Side-chain substitutions in a minibinder against a KOW domain protein

The target was a eukaryotic KOW domain-containing protein.

Target sequence: RKSRKAHFNASSSQRRIIMSSALSNELRKKHSVRSMPVRKDDEVSVVRGTYKGREGKVIQCYRKKWVIHIDRITREKQSGATVQVGIHPSKCVITKLKLDKDRRAISERKAPSKAKKGKYTEQ

Starting binder sequence: PELEFLFTIDDYDYFIDKKNRVWRWDMEKHKKFNPENLENLSEEEAQKILKIYKEIIKELAEQ

Structure prediction before any mutation:
């Protein structure tokens, strides 16, 4: 509840941070990395909430609603129609990552030989 | 977007910018994300962070 205004006023960078899921226990122990951003076509397992225990591929990330839709995780409406369930990425663990061009580009980047002290600025 | 979020280690969020500088957000020092409080990593520490990113991508993304 304390984060309500942060969600409404979050910048695009904050939205990306919020749209992240944990790594498996094995990977957390190996790399000390707790979480990474989740994207479409990544595979996740739900570890908290009503749909705990289910797994699937992320079919859509809804950053404005702060939820993802996961393949085969659905519910039925009273009309009998099947609808996708919005699941918060914080309730999920990443099991596979899609190697998209952004992730490939980051993997190929090299830090500059001399970093200058200063505050971050956009530009 | 100017910053790309990499991952979280313990209470630190790591980002990379267009100039390939790596920045760290200390969640224990600051409760609300503010780019002005990002810490620029040294070349050596930034290369360690990018190496971790490459290894995770290799393990989770490459077939």
């Amino acid at each position: 509840r304390k984060s309500r205004k942060a969600h409404f006023n979050a910048s695009s960078s904050q939205r990306r941070i919020i749209m992240s899921s944990a790594l498996s226990n094995e990977l957390r122990k190996k790399h000390s990395v707790r979480s990474m951003p989740v994207r479409k076509d990544d595979e996740v397992s739900v570890v908290r909430g009503t749909y705990k225990g289910r797994e699937g591929k992320v079919i859509q990330c809804y950053r404005k609603k702060w939820v993802i839709h996961i393949d085969r995780i659905t519910r039925e409406k009273q009309s009998g129609a099947t609808v996708q369930v919005g699941i918060h990425p914080s309730k999920c663990v990443i099991t596979k990552l899609k190697l998209d061009k952004d992730r490939r580009a980051i993997s190929e980047r090299k830090a500059p030989s001399k970093a200058k002290k200063g505050k971050y600025t956009e530009q | 977007p100017e910053l790309e979020f990499l991952f979280t280690i313990d209470d630190y969020d790591y980002f990379i910018d267009k100039k390939n500088r790596v920045w760290r957000w200390d969640m224990e020092k600051h409760k609300k994300f503010n780019p002005e409080n990002l810490e620029n990593l040294s070349e050596e520490e930034a290369q360690k962070i990018l190496k971790i990113y490459k290894e995770i991508i290799k393990e989770l993304a490459e077939q």

All structures and effects on binding described here were computed, not measured, and reflect how a structure prediction model judged each interface.

The starting design served as the initial reference. The first variant, I16D/N20Y, changed two binder strand residues that lay against target R109. Computed binding fell sharply, and no reliable pose emerged. Aspartate may have been a poor replacement for a nonpolar contact, or tyrosine too bulky, but the effects could not be separated.

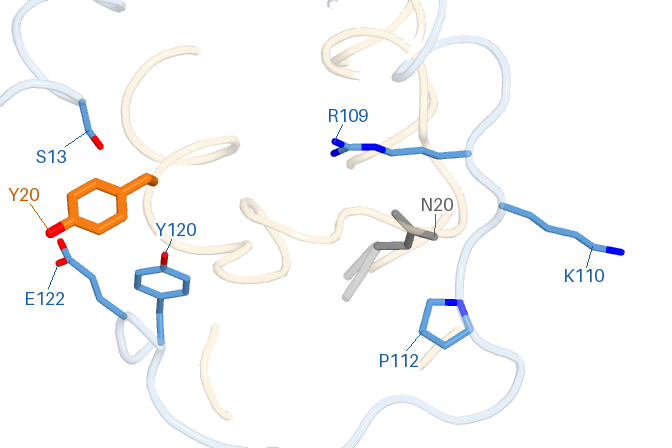
N20Y overlaid on the reference pose near target R109, K110 and P112, with the old side chain gray, the new one orange and target residues blue. Each close-up shows one of several predicted models, with close polar atoms joined by dashes; the text goes by what most predictions agree on, which may be fewer bonds.

F7W enlarged a residue in the binder's first strand that rested on target V33 and M36. The variant was predicted to bind more weakly. Tryptophan kept those contacts, but hydrogen bonds from binder T8 to the backbone of target S35 and from binder D10 to target R34 disappeared. The larger ring probably disturbed the pairing of binder and target strands.

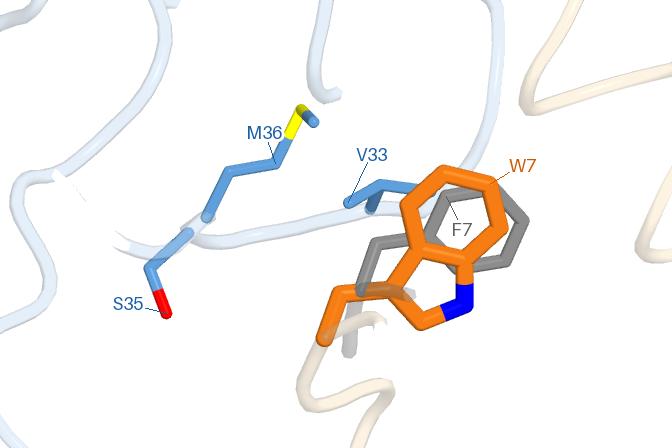
F7W beside target V33, S35 and M36.

I56V shortened a binder helix residue in contact with target H31, V33 and M36. Computed binding was essentially unchanged, and the reference stood. Valine lost touch with V33 but retained the other contacts, suggesting that this site could spare a little nonpolar bulk.

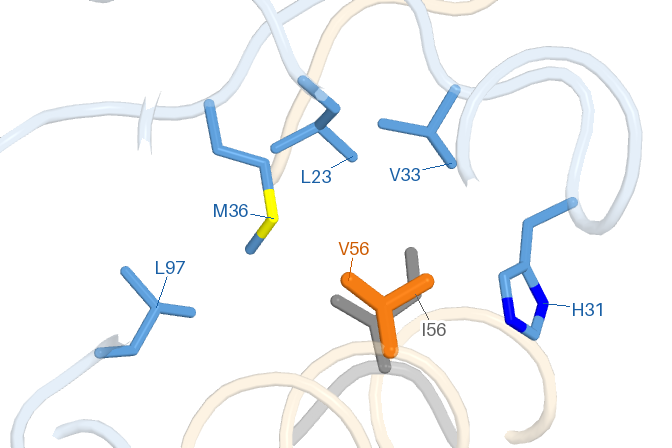
I56V among target L23, H31, V33, M36 and L97.

L50P/E59L also altered the helix. Binder L50 had leaned on target K110 and A111, while binder E59 touched target L27, formed a salt bridge with K30 and hydrogen-bonded to H31. The calculation strongly disfavored the pair and found no dependable pose. Proline tends to break helices, and leucine cannot make glutamate's polar bonds, so either could have been responsible.

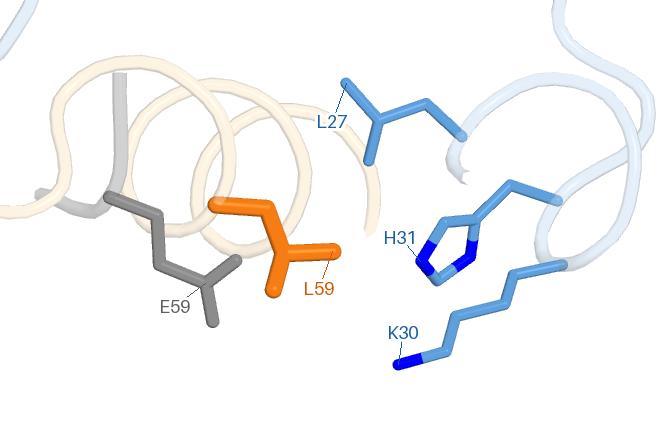
E59L near target L27, K30 and H31.

In L3E/T8V, the binder gave up a loop leucine lying on target Y120 and a threonine that paired with the backbone of target R34 and S35, with a further hydrogen bond to S35. This was expected to be a much weaker binder, and its placement was uncertain. A charge beside the tyrosine ring and the missing threonine hydroxyl were both plausible causes.

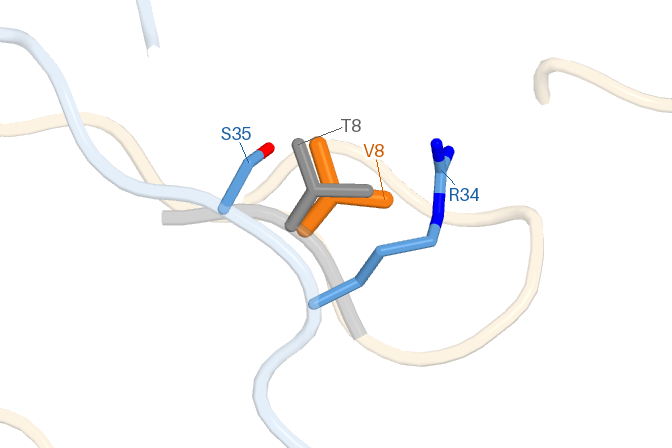
T8V overlaid on the reference pose beside target R34 and S35.

L38S/Y53D replaced a binder loop residue touching target Y120 and a helix residue set against target M36, I106 and S107. Computed binding dropped steeply, leaving no trustworthy structure. Both substitutions put small polar groups in place of larger hydrophobic surfaces, which probably stripped away useful packing.

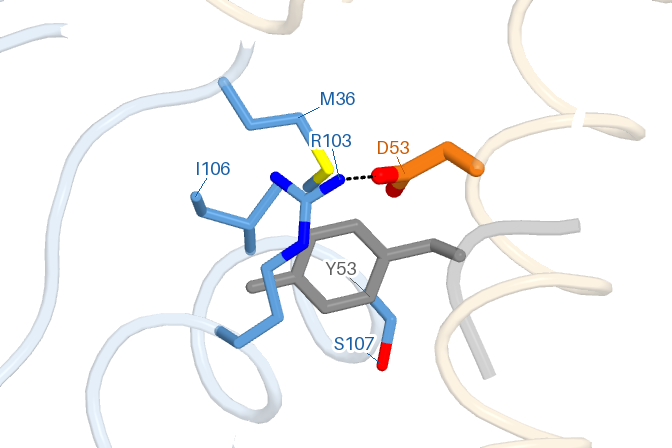
Y53D near target M36, R103, I106 and S107.

E2K/A61T changed the two ends of the binder, where E2 met target E122 and A61 met target L97 and L99. The calculation showed no clear preference, so neither substitution was kept. Lysine only grazed target S12 and Y120, while threonine preserved alanine's contacts. The contact with target E122 appeared dispensable.

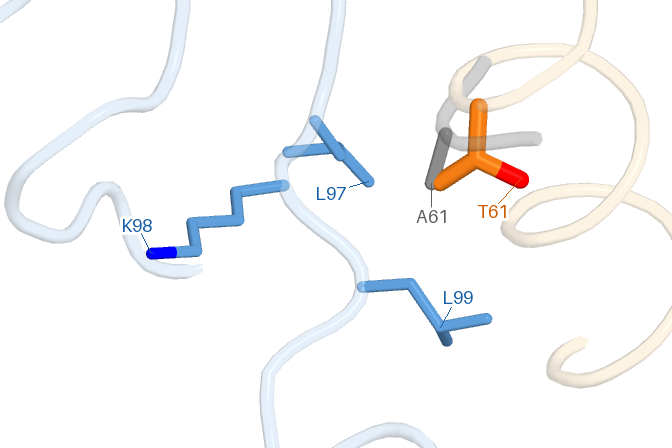
A61T beside target L97, K98 and L99.

F7L returned to the binder phenylalanine on target V33 and M36. The variant was predicted to bind more tightly and became the reference. Leucine kept the V33 contact, while binder F5 now reached target M36. Given the tryptophan result, a smaller hydrophobic side chain seemed to fit better between the partners, perhaps letting its neighbor settle closer.

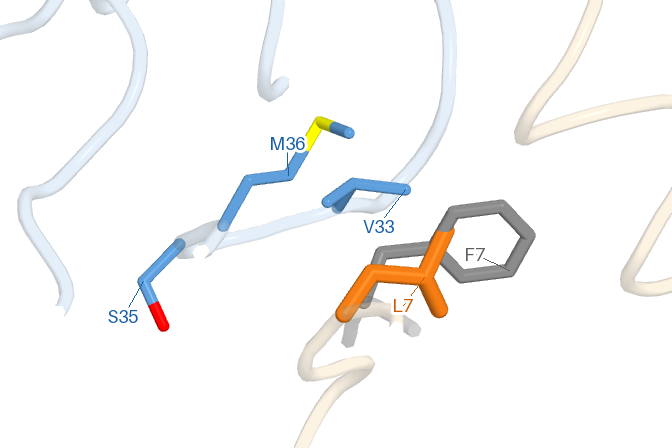
F7L beside target V33, S35 and M36.

E55S/L60Y altered the binder helix at E55, which merely brushed target H31, and at L60, which nestled against target L27 and L97 and formed a backbone hydrogen bond with L97. The pair was expected to hurt binding severely. Serine still brushed H31, but tyrosine retained only the L27 contact, and binder N20 and E43 lost their bonds to target R109. The ring may have been too large, although this variant did not test it alone.

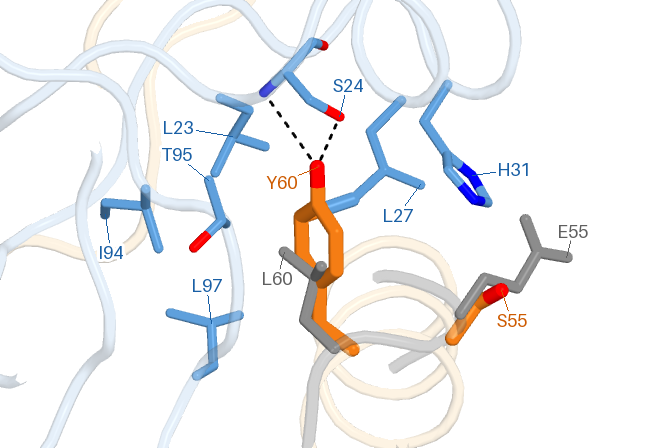
L60Y and E55S with nearby target residues, including L27, H31 and L97.

T8N/K19N changed the binder threonine bonded to target R34 and S35 and a loop lysine in slight contact with target P112. Computed binding went up, and both substitutions entered the reference. Binder N8 kept the backbone pairing without threonine's additional bond to S35, N19 remained marginal, and D10 lost its bond to target R34. Binder R21 gained contact with target K116 and a hydrogen bond to the backbone of K114. A better grip on this target loop might explain the gain, but neither substitution could be credited individually.

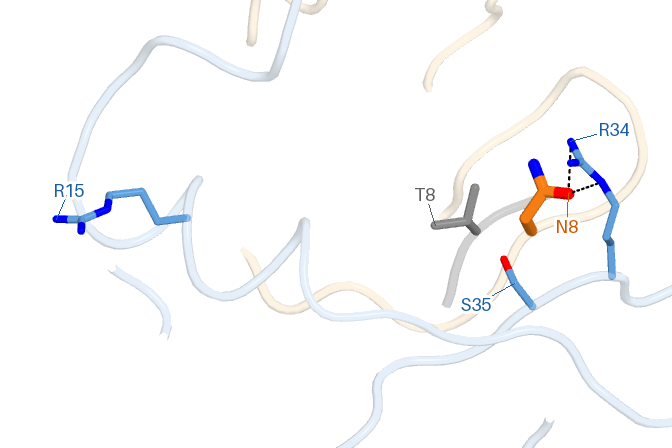
T8N near target R15, R34 and S35.

F5M/Q47E replaced a binder strand residue spanning target I17, S20, M36 and P37, and a helix residue that skimmed target R109. The result was expected to be a weaker binder. Methionine held only P37, glutamate scarcely reached target A111, and binder N20 and R21 lost hydrogen bonds to target R109 and K114. A flexible chain probably covered the patch less well than a ring, though Q47E may have contributed.

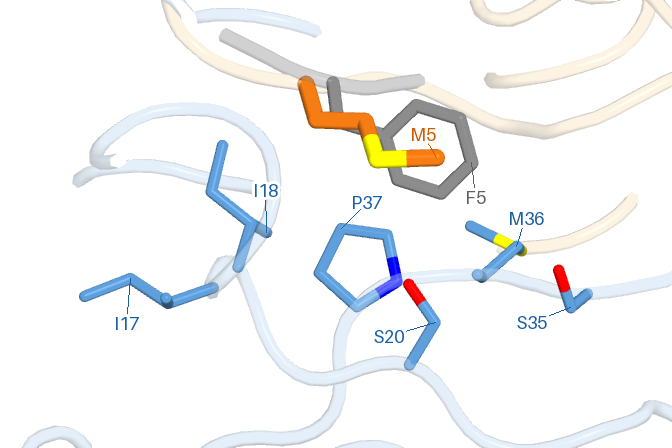
F5M among target I17, S20, M36 and P37.

L3S/A46H changed the binder leucine on target Y120 and a helix alanine at the fringe of target R109. Much weaker binding was predicted. The pose shifted, serine made no lasting contact, and histidine met target P112, while binder R21 let go of target P112 and K114. Lost packing at Y120 or crowding by histidine could have moved the binder.

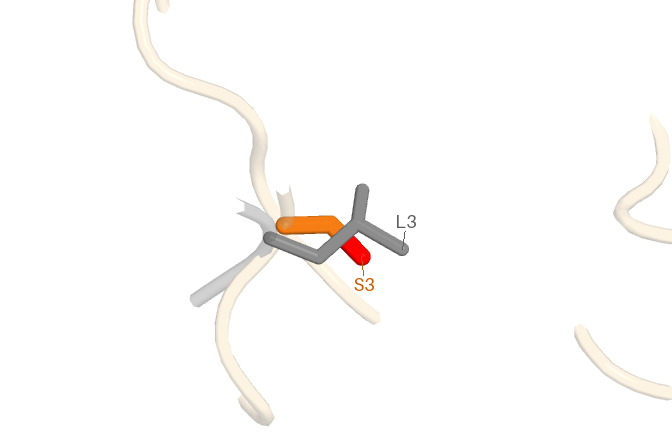
L3S with the old binder overlaid on the new pose and no target residue close enough to draw.

L7G/L50R removed two binder leucines, which lay against target V33 and R109, respectively. The calculation heavily disfavored the variant and could not place it with confidence. Glycine offers no side chain for packing and tends to destabilize strands, while arginine may have been repelled by target R109.

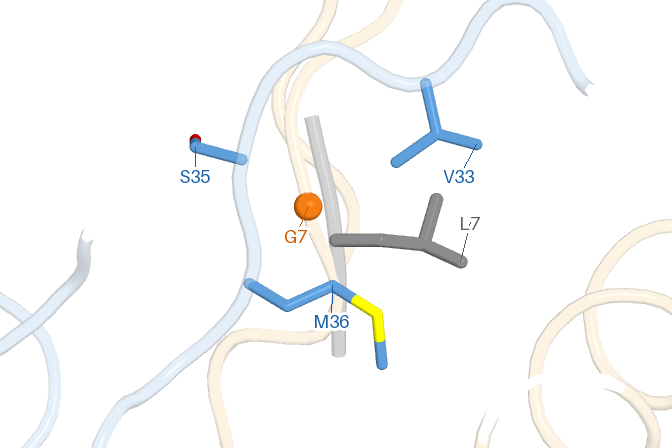
L7G overlaid on the reference pose near target V33, S35 and M36.

E4N/L7N changed the binder glutamate that formed salt bridges with target R16 and R39, together with the leucine on target V33. Computed binding went far down, with no credible pose. Asparagine lacks both the charge of the first and the hydrophobicity of the second, and either loss might have sufficed.

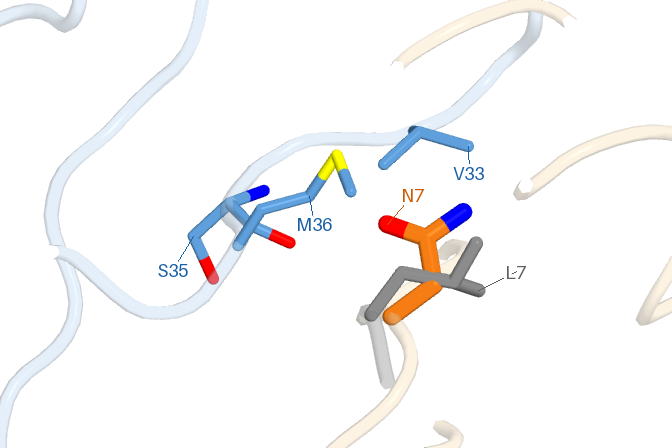
L7N overlaid on the reference pose near target V33, S35 and M36.

E55S was next made alone, at the binder position that brushed target H31. Predicted binding stayed about level, and the reference was retained. Serine was just as peripheral, although binder D10 regained its bond to target R34. This pointed to L60Y as the likely cause of the earlier pair's decline, with the caveat that the reference had since changed.

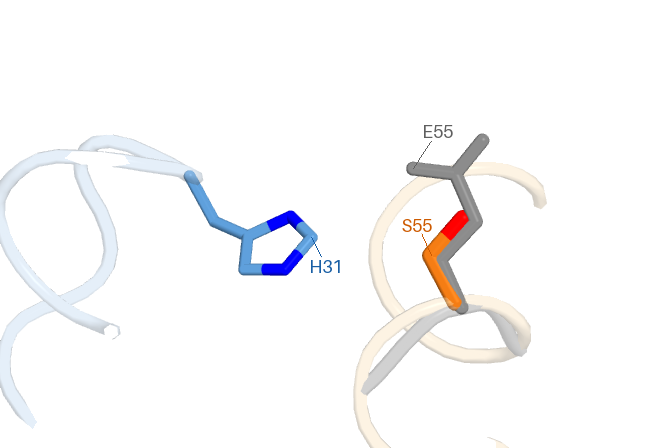
E55S beside target H31.

A61Q lengthened a binder residue near the helix end that lightly touched target L97 and L99. The calculation disfavored it. Glutamine settled against L99, and binder I57 and E59 gained contacts with target L97 and L27, but binder I16, N20 and R21 lost interactions with target R109 and P112. Unlike the compact threonine tolerated earlier, glutamine may have nudged the binder away from that loop.

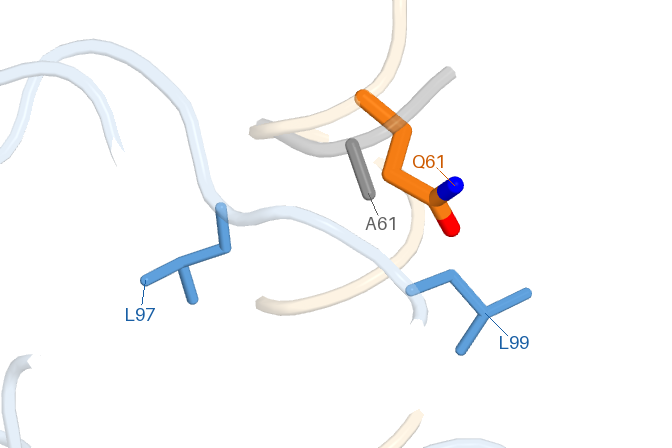
A61Q beside target L97 and L99.

L38I/I52M changed the binder loop leucine on target Y120 and a helix isoleucine just within reach of target H31 and V33. The variant was predicted to bind far more weakly. Isoleucine stayed on Y120 and added a backbone hydrogen bond, and methionine rested on V33. Elsewhere, binder N20 and R21 lost hydrogen bonds to target R109 and K114, while binder D17 gained one to R109. These mixed changes did not explain so large a drop.

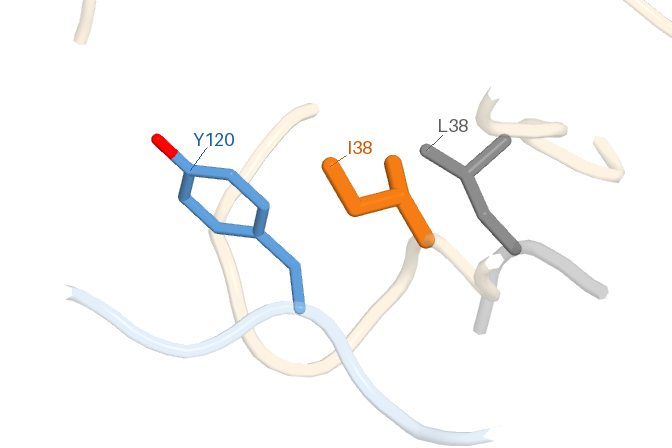
L38I beside target Y120.

The best design carried F7L/T8N/K19N and was predicted to bind much more tightly than the starting design, with a confidently modelled interface.

Final binder sequence: PELEFLLNIDDYDYFIDKNNRVWRWDMEKHKKFNPENLENLSEEEAQKILKIYKEIIKELAEQ

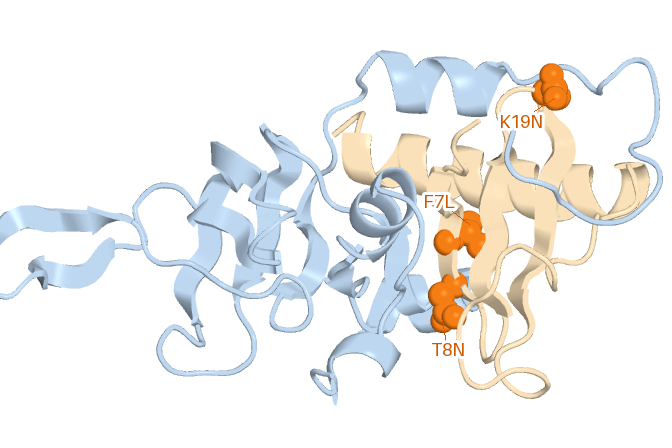
The final complex, with the target pale blue, the binder pale orange and side chains that differ from the start as orange spheres.

For this target, the predictions favored a binder strand paired with the backbone of target R34 and S35, with hydrophobic side chains alongside. The clearest preference was at binder position 7, where leucine against target V33 outperformed phenylalanine and tryptophan did worse than either. Paired substitutions suggested, less firmly, keeping an aromatic ring at binder position 5 over target I17, M36 and P37, and favored asparagines at 8 and 19 together.

On the binder helix, the favored arrangement placed Y53 against target M36 and I106, isoleucine or valine at 56, leucine at 60 against target L27 and L97, and a small residue at 61, while position 55 was permissive. Binder L3 and L38 covered target Y120, and binder E4, E43 and E59 offered negative charge to target R16 and R39, R109, and K30, respectively, though none of these was tested alone. The calculations argued against extra bulk at binder positions 7, 61 and probably 60, and against replacing hydrophobic contacts with small polar groups. Several disfavored variants also loosened the hold of binder N20 and R21 on the target loop from R109 to K114, so new local contacts were best judged by what the rest of the interface retained.